Biochemist: The target is SscB, a type III secretion system chaperone from Variovorax.

Target sequence: MIDLIADPELSATVRSSLQRLHSISRRSPPETDSPPSPADASTLFARAEQLCTGEDYRCALPLAMELFMALPHEPSAAFLLATCLQRLEQPALAARLFQMCTAMEGDKPTPGALFRAGECLVAMGEKDEALTAFEAAVEIARSDARHSEIQAMAQDKANALRSLEVPILGEIK

Starting minibinder: DEVEEAIERLKLLFEGDDDFFDEFLEVYERAREESENEEELSEIMREFFRLREAELRELSEELARR

In silico complex, binder last:
Amino acid sequence: MIDLIADPELSATVRSSLQRLHSISRRSPPETDSPPSPADASTLFARAEQLCTGEDYRCALPLAMELFMALPHEPSAAFLLATCLQRLEQPALAARLFQMCTAMEGDKPTPGALFRAGECLVAMGEKDEALTAFEAAVEIARSDARHSEIQAMAQDKANALRSLEVPILGEIK
Amino acid sequence: DEVEEAIERLKLLFEGDDDFFDEFLEVYERAREESENEEELSEIMREFFRLREAELRELSEELARR
């Protein structure tokens, strides 16, 4: 078994967390972080999504935060929270959460989170990183015709950024 | 206000350390391999965030006293 956690202190943190979770579950005085039931989580998702559709991101954010902290391994929770943060002009936080969302999608990634991460990185002035994100979104979208619209959008964004990367020392290649 | 509190909590987790994202992914991958079900994975990740937040909060307070 290859140990994928290179930091010994972080590996100890994982083991300690398992031990503490077994102890805490018997004594859980701070239960604000307890996971919602499946029905409660579905309801919170629906409410937060409805608020986002109505562009009420300030009201959606606390619900999205509650969902993410309860289900931090769920890509949909990370995506929803990142969306709220992006719209509330927190692109640095949003970009991180969109990237986490993509990492947690595993072997079936979708291009949406990386496209949104690219938008956030543009807003931060991080053009090289934004280009990488948009190109990754194009690659993910290429494998599934259902994503042809976002593929085109991501390609347009990447092309625009590439034109800005032309070296000042010479003409366009 | 709940919005500002959520944003500050997330800033504590993410803006203080470029390595946090890498550490999150390492913990996530290890927890996914070791967990028997989604509930256990979720518990480990919640505890990871809680412990990390507490660690960074204490460091921030220590730096403010200097």

Structural biologist: The structures and binding effects, however plausible, are predictions rather than measurements.

Biochemist: What do the binder swaps I7L and E29V do in the first trial?

Structural biologist: I7 rests against target L61 and Q90, while E29 has no stable partner. The pair is predicted to diminish binding, so the starting design remains the parent sequence. L7 keeps those neighbors and V29 reaches target I2, but binder E38 loses its hydrogen bond to target H73, which may contribute.

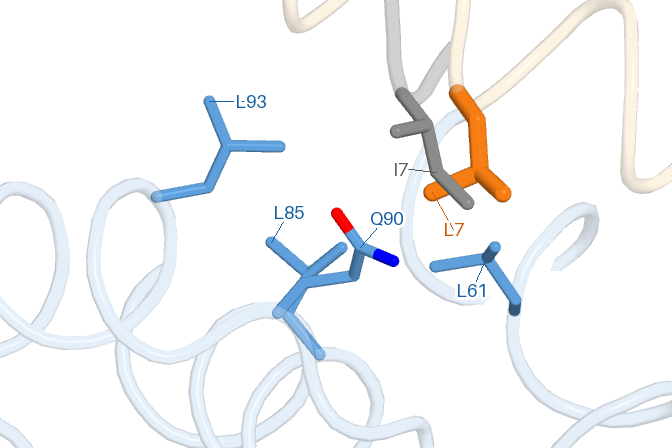
I7L beside target L61, L85, Q90 and L93, with the old side chain gray, the new one orange and target residues blue. The close-ups each come from a single predicted structure, whose polar contacts are dashed; the text follows the consensus of the predictions, so the two can differ.

Biochemist: And M45V?

Structural biologist: M45, in helix 3, lies against target P72. This swap is predicted to diminish binding and is dropped. Valine still touches the proline, but the binder shifts, perhaps to accommodate a shorter, branched side chain.

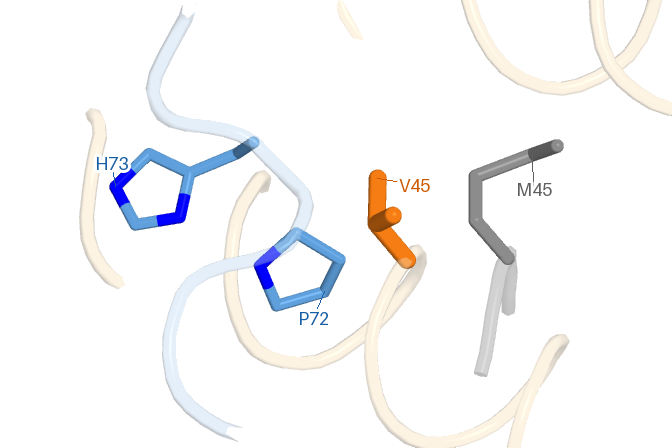
M45V near target P72 and H73.

Biochemist: What about F14L?

Structural biologist: F14, in helix 1, touches target L93, L97 and M100. Leucine is predicted to boost binding and enters the parent sequence. It keeps the leucine contacts, and its backbone hydrogen-bonds to target R96. Binder F20 takes over target M100, though binder D18 loses its salt bridge to R96. The smaller hydrophobic residue may let the helices settle better.

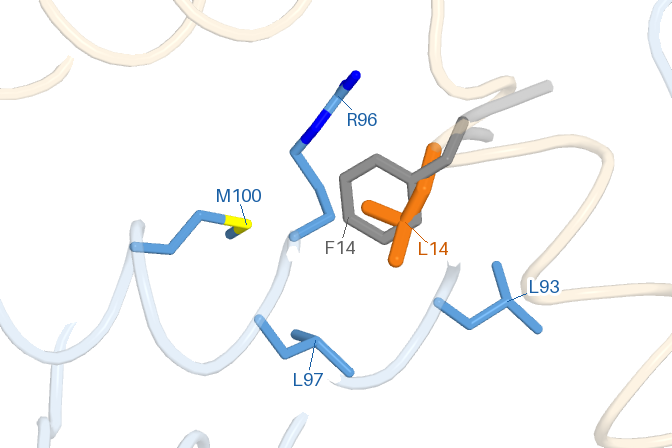
F14L with target L93, R96, L97 and M100, the old binder overlaid on the new pose.

Biochemist: How do E43R and R46L fare?

Structural biologist: E43 only grazes target P30, whereas R46 contacts target P35, A70 and P72 and hydrogen-bonds to the A70 backbone. Together they are predicted to diminish binding sharply, and neither stays. L46 retains only P35, which R43 brushes. Leucine's side chain cannot donate that hydrogen bond, a likely part of the cost.

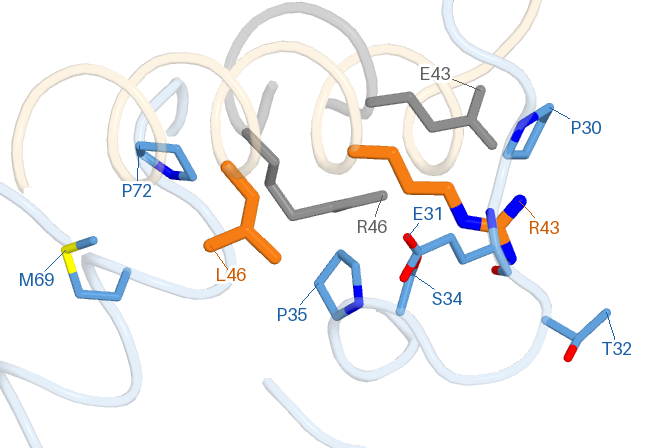
R46L and E43R near target P30, P35 and P72.

Biochemist: V3E with S42A?

Structural biologist: V3 sits against target R58 and L61; S42 touches target H73 and hydrogen-bonds to the A70 backbone. Predicted binding is essentially unchanged, so the parent sequence stands. E3 trades L61 for a salt bridge to R58, and A42 keeps only H73. Gains and losses may cancel.

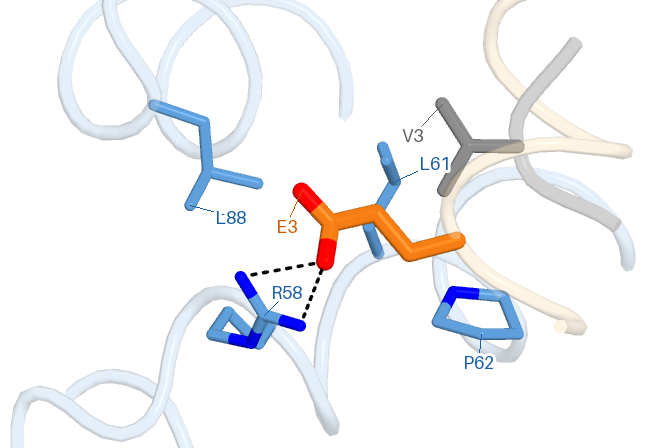
V3E beside target R58, L61 and P62.

Biochemist: And S42A paired with E38D?

Structural biologist: E38 hydrogen-bonds to target H73, and S42 again meets target A70 and H73. This combination is predicted to boost binding, and both swaps carry forward. D38 keeps the hydrogen bond despite nearing the negative target E74, while A42 touches H73 alone. The contacts don't explain the gain, and neither swap is tested by itself.

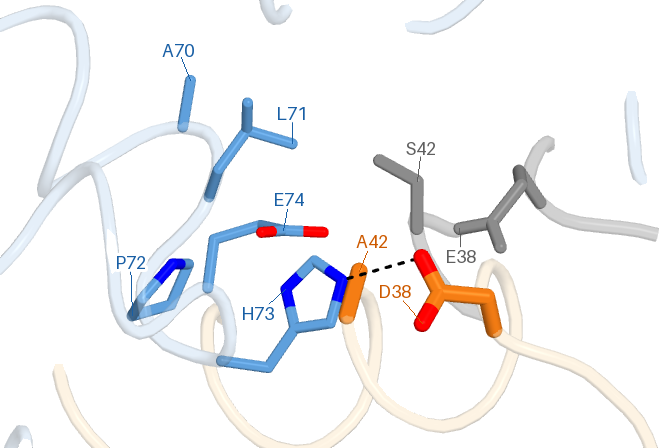
S42A and E38D with target A70, H73 and E74.

Biochemist: What happens with L14N and I44Q?

Structural biologist: L14 engages target L93, L97 and R96; I44 skims target L18 and L21. These swaps are predicted to diminish binding greatly and are discarded. Neither new residue holds a stable contact, probably because polar amides suit these leucine-rich surfaces poorly.

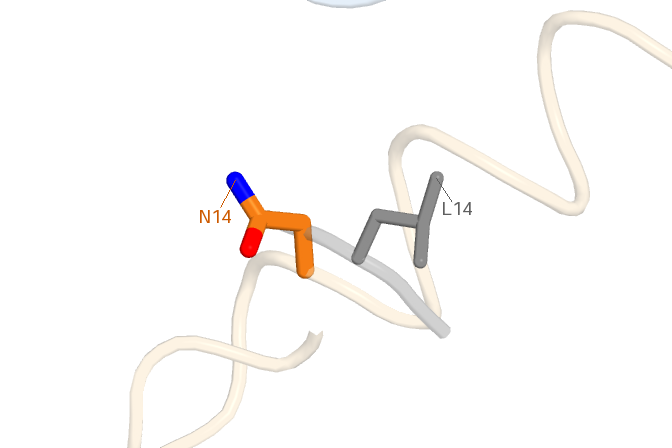
L14N, the old binder overlaid on the new pose, with no target residue near enough to draw.

Biochemist: L10Y and F20I?

Structural biologist: Binder L10 nestles among target M65, L81, L85 and L93, and F20 covers target M100. Binding is predicted to diminish steeply, so the parent sequence stays. The binder docks differently: Y10 hydrogen-bonds to the target A95 backbone and meets Q99, L114, A117 and A133, while I20 lacks a partner. Tyrosine may be too large and polar for the original pocket.

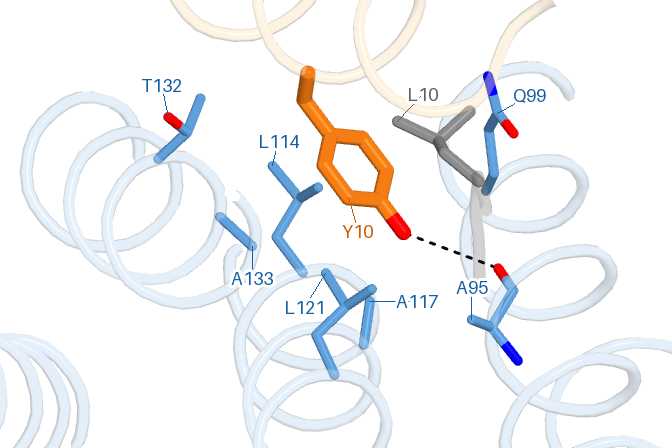
L10Y with target A95, Q99, L114, A117 and A133, the old binder overlaid on the new pose.

Biochemist: Suppose F20I comes with F21Q.

Structural biologist: Both helix 2 phenylalanines touch target M100, and F21 also meets target Q99. Replacing them is predicted to diminish binding, so both rings remain. I20 disengages and Q21 turns to target R96, suggesting that M100 needs hydrophobic cover.

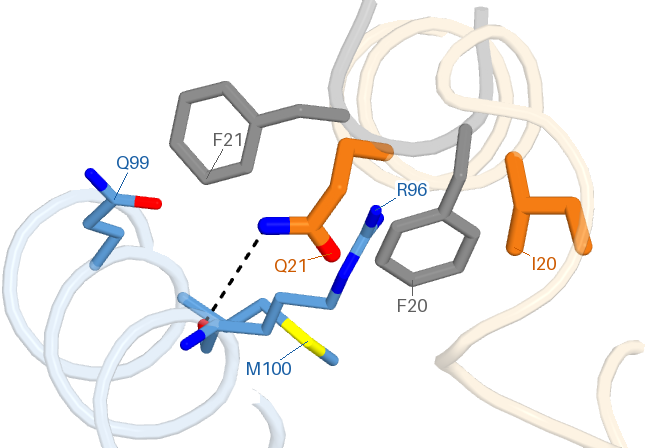
F21Q and F20I near target R96, Q99 and M100.

Biochemist: What does I7Y do?

Structural biologist: I7 contacts target L61 and Q90. Tyrosine is predicted to diminish binding and isn't kept. It adds target L85, but the binder shifts and its D38 loses the bond to target H73. The ring's bulk may disturb the wider fit.

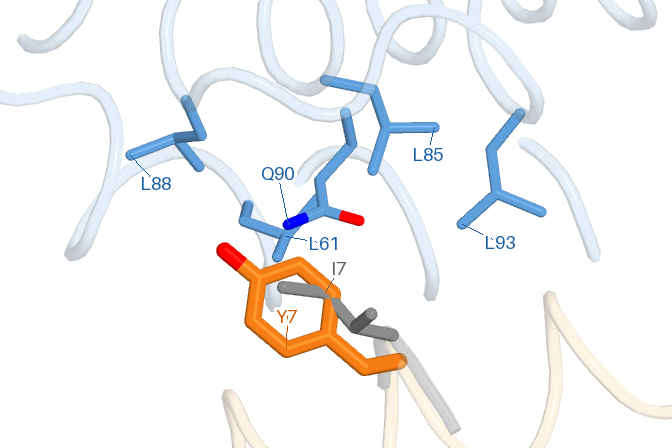
I7Y among target L61, L85 and Q90.

Biochemist: How about E29Y with L51Y?

Structural biologist: E29 has no lasting contact, and L51 just brushes target L21. The pair is predicted to diminish binding strongly and is set aside. Y29 hydrogen-bonds to the target A103 backbone, and Y51 reaches target L10 and T13. Possibly outweighing this, binder E23 approaches the like-charged target D7, and the hydrogen bond to target H73 disappears.

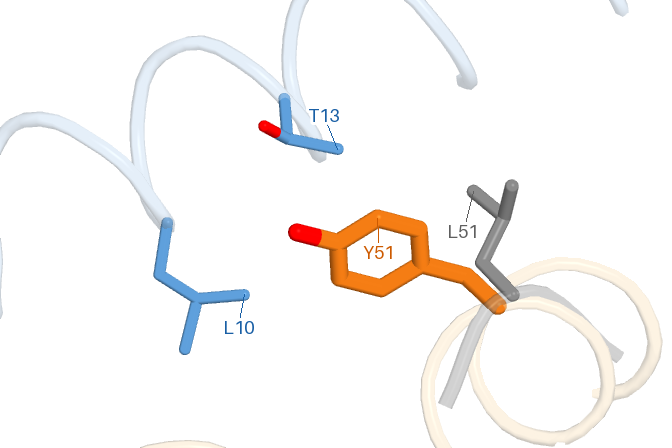
L51Y with target L10 and T13, the old binder overlaid on the new pose.

Biochemist: And A42F?

Structural biologist: A42 abuts target H73. Phenylalanine is predicted to diminish binding severely, so alanine stays. The ring spreads across target A70 through H73, but helix 1 loses contacts with target M65 and M69. It may act as a wedge.

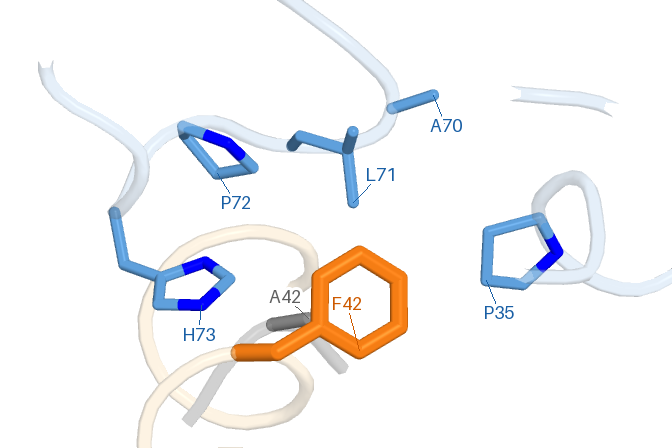
A42F against target A70, L71, P72 and H73.

Biochemist: What comes of R9H and F49S?

Structural biologist: R9 lies along target M65 and M69, and F49 against target F68 and P72. The swaps are predicted to diminish binding drastically and are dropped. The variant cannot be placed reliably, so its contacts are unknown; lost aromatic packing is one possible cause.

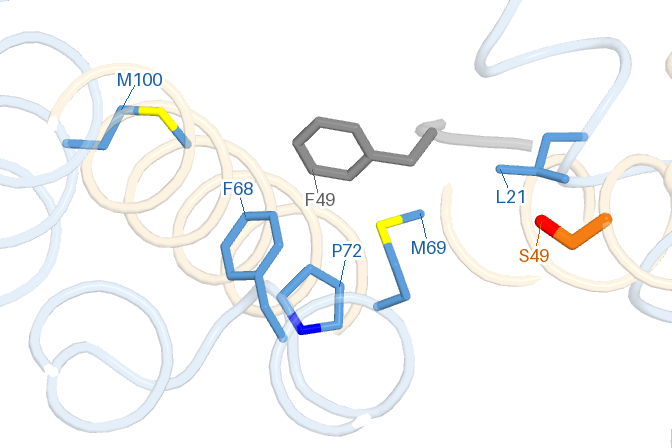
F49S near target F68, M69 and P72, the variant overlaid on the earlier design's pose.

Biochemist: E26D?

Structural biologist: E26, in helix 2, has no regular target partner. Binding is predicted to stay about level, and the parent sequence is retained. Aspartate also stays unengaged and preserves the charge, which probably explains the indifference.

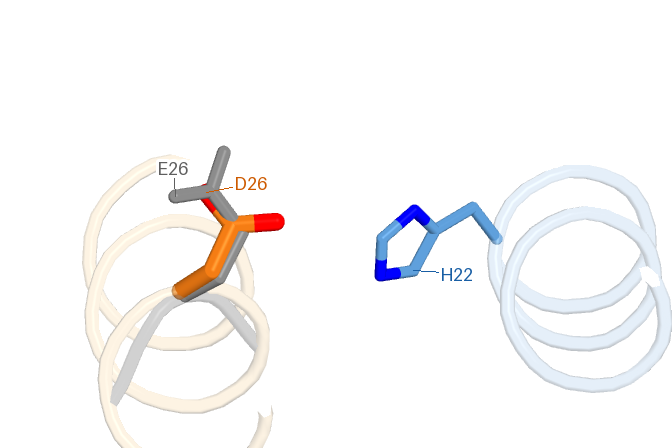
E26D with target H22, the old binder overlaid on the new pose.

Biochemist: What about R30L?

Structural biologist: R30 sits near another positive charge, target R15. The swap is predicted to diminish binding, so arginine stays. Leucine finds no stable contact and the binder shifts. Removing repulsion ought to help, so the contacts leave this unexplained.

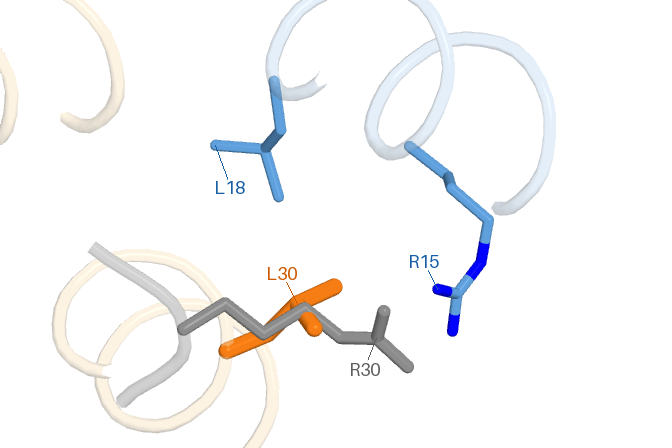
R30L near target R15 and L18.

Biochemist: F20Y with D38H?

Structural biologist: F20 touches target M100; D38 hydrogen-bonds to target H73 near E74. Binding is predicted to diminish sharply, and neither swap is adopted. Y20 disengages, H38 touches H73 without the hydrogen bond, and helix 1 loses contacts with target M69 and L93. Either swap could be responsible.

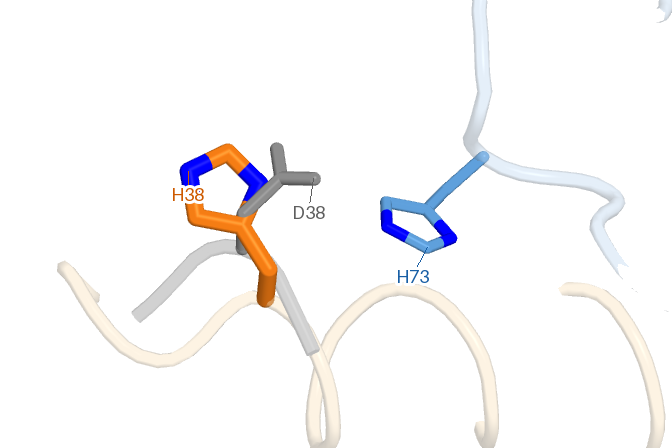
D38H with target H73, the old binder overlaid on the new pose.

Biochemist: And A6I with E23K?

Structural biologist: Binder A6 meets target L61 and M65, and E23 rests on target L10. The pair is predicted to boost binding and joins the parent sequence. I6 adds target P62, K23 keeps target L10, and binder E15 gains contact with target R96, though binder I7 and R9 lose some packing. Isoleucine may fill spare room, and lysine may suit the nearby acidic target D7, but their effects aren't separated.

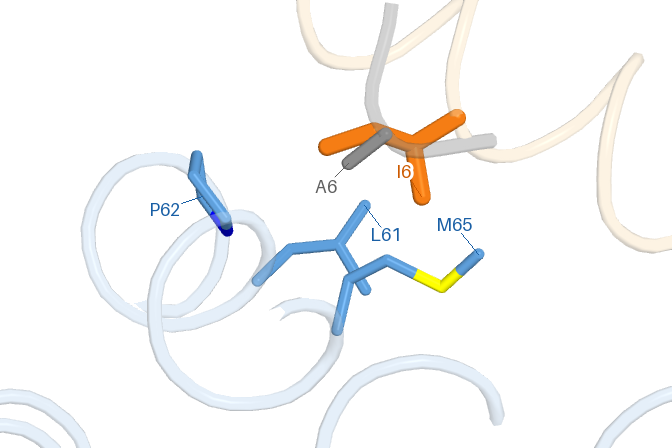
A6I against target L61, P62 and M65.

Biochemist: Which design comes out best overall?

Structural biologist: The one carrying A6I, F14L, E23K, E38D and S42A, which together are predicted to boost binding greatly over the start.

Final sequence: DEVEEIIERLKLLLEGDDDFFDKFLEVYERAREESENDEELAEIMREFFRLREAELRELSEELARR

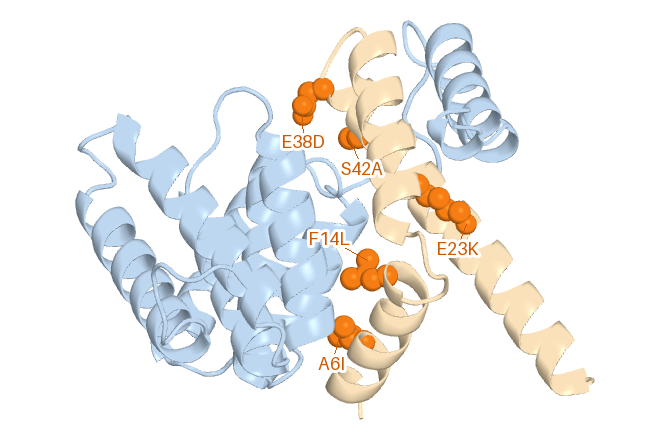
The final complex, with the target pale blue, the binder pale orange and side chains that differ from the start as orange spheres.

Biochemist: So what does this target want from a binder?

Structural biologist: The predictions favor medium-sized aliphatic side chains on helix 1: isoleucine at 6 and 7 and leucine at 10 and 14, facing the target surface around L61, M65, L93 and L97. On helix 2, they favor phenylalanines at 20 and 21 over target M100, with lysine accepted at 23.

Around target P72 and H73, the preferred helix 3 has an acidic hydrogen-bond partner at 38, a small residue at 42, methionine at 45, arginine at 46 and phenylalanine at 49. Many of these preferences rest on paired swaps and remain tentative.

The predictions argue against polar amides on the hydrophobic patches and bulky rings at binder positions 7, 10 and 42, where new local contacts come at the expense of the overall fit.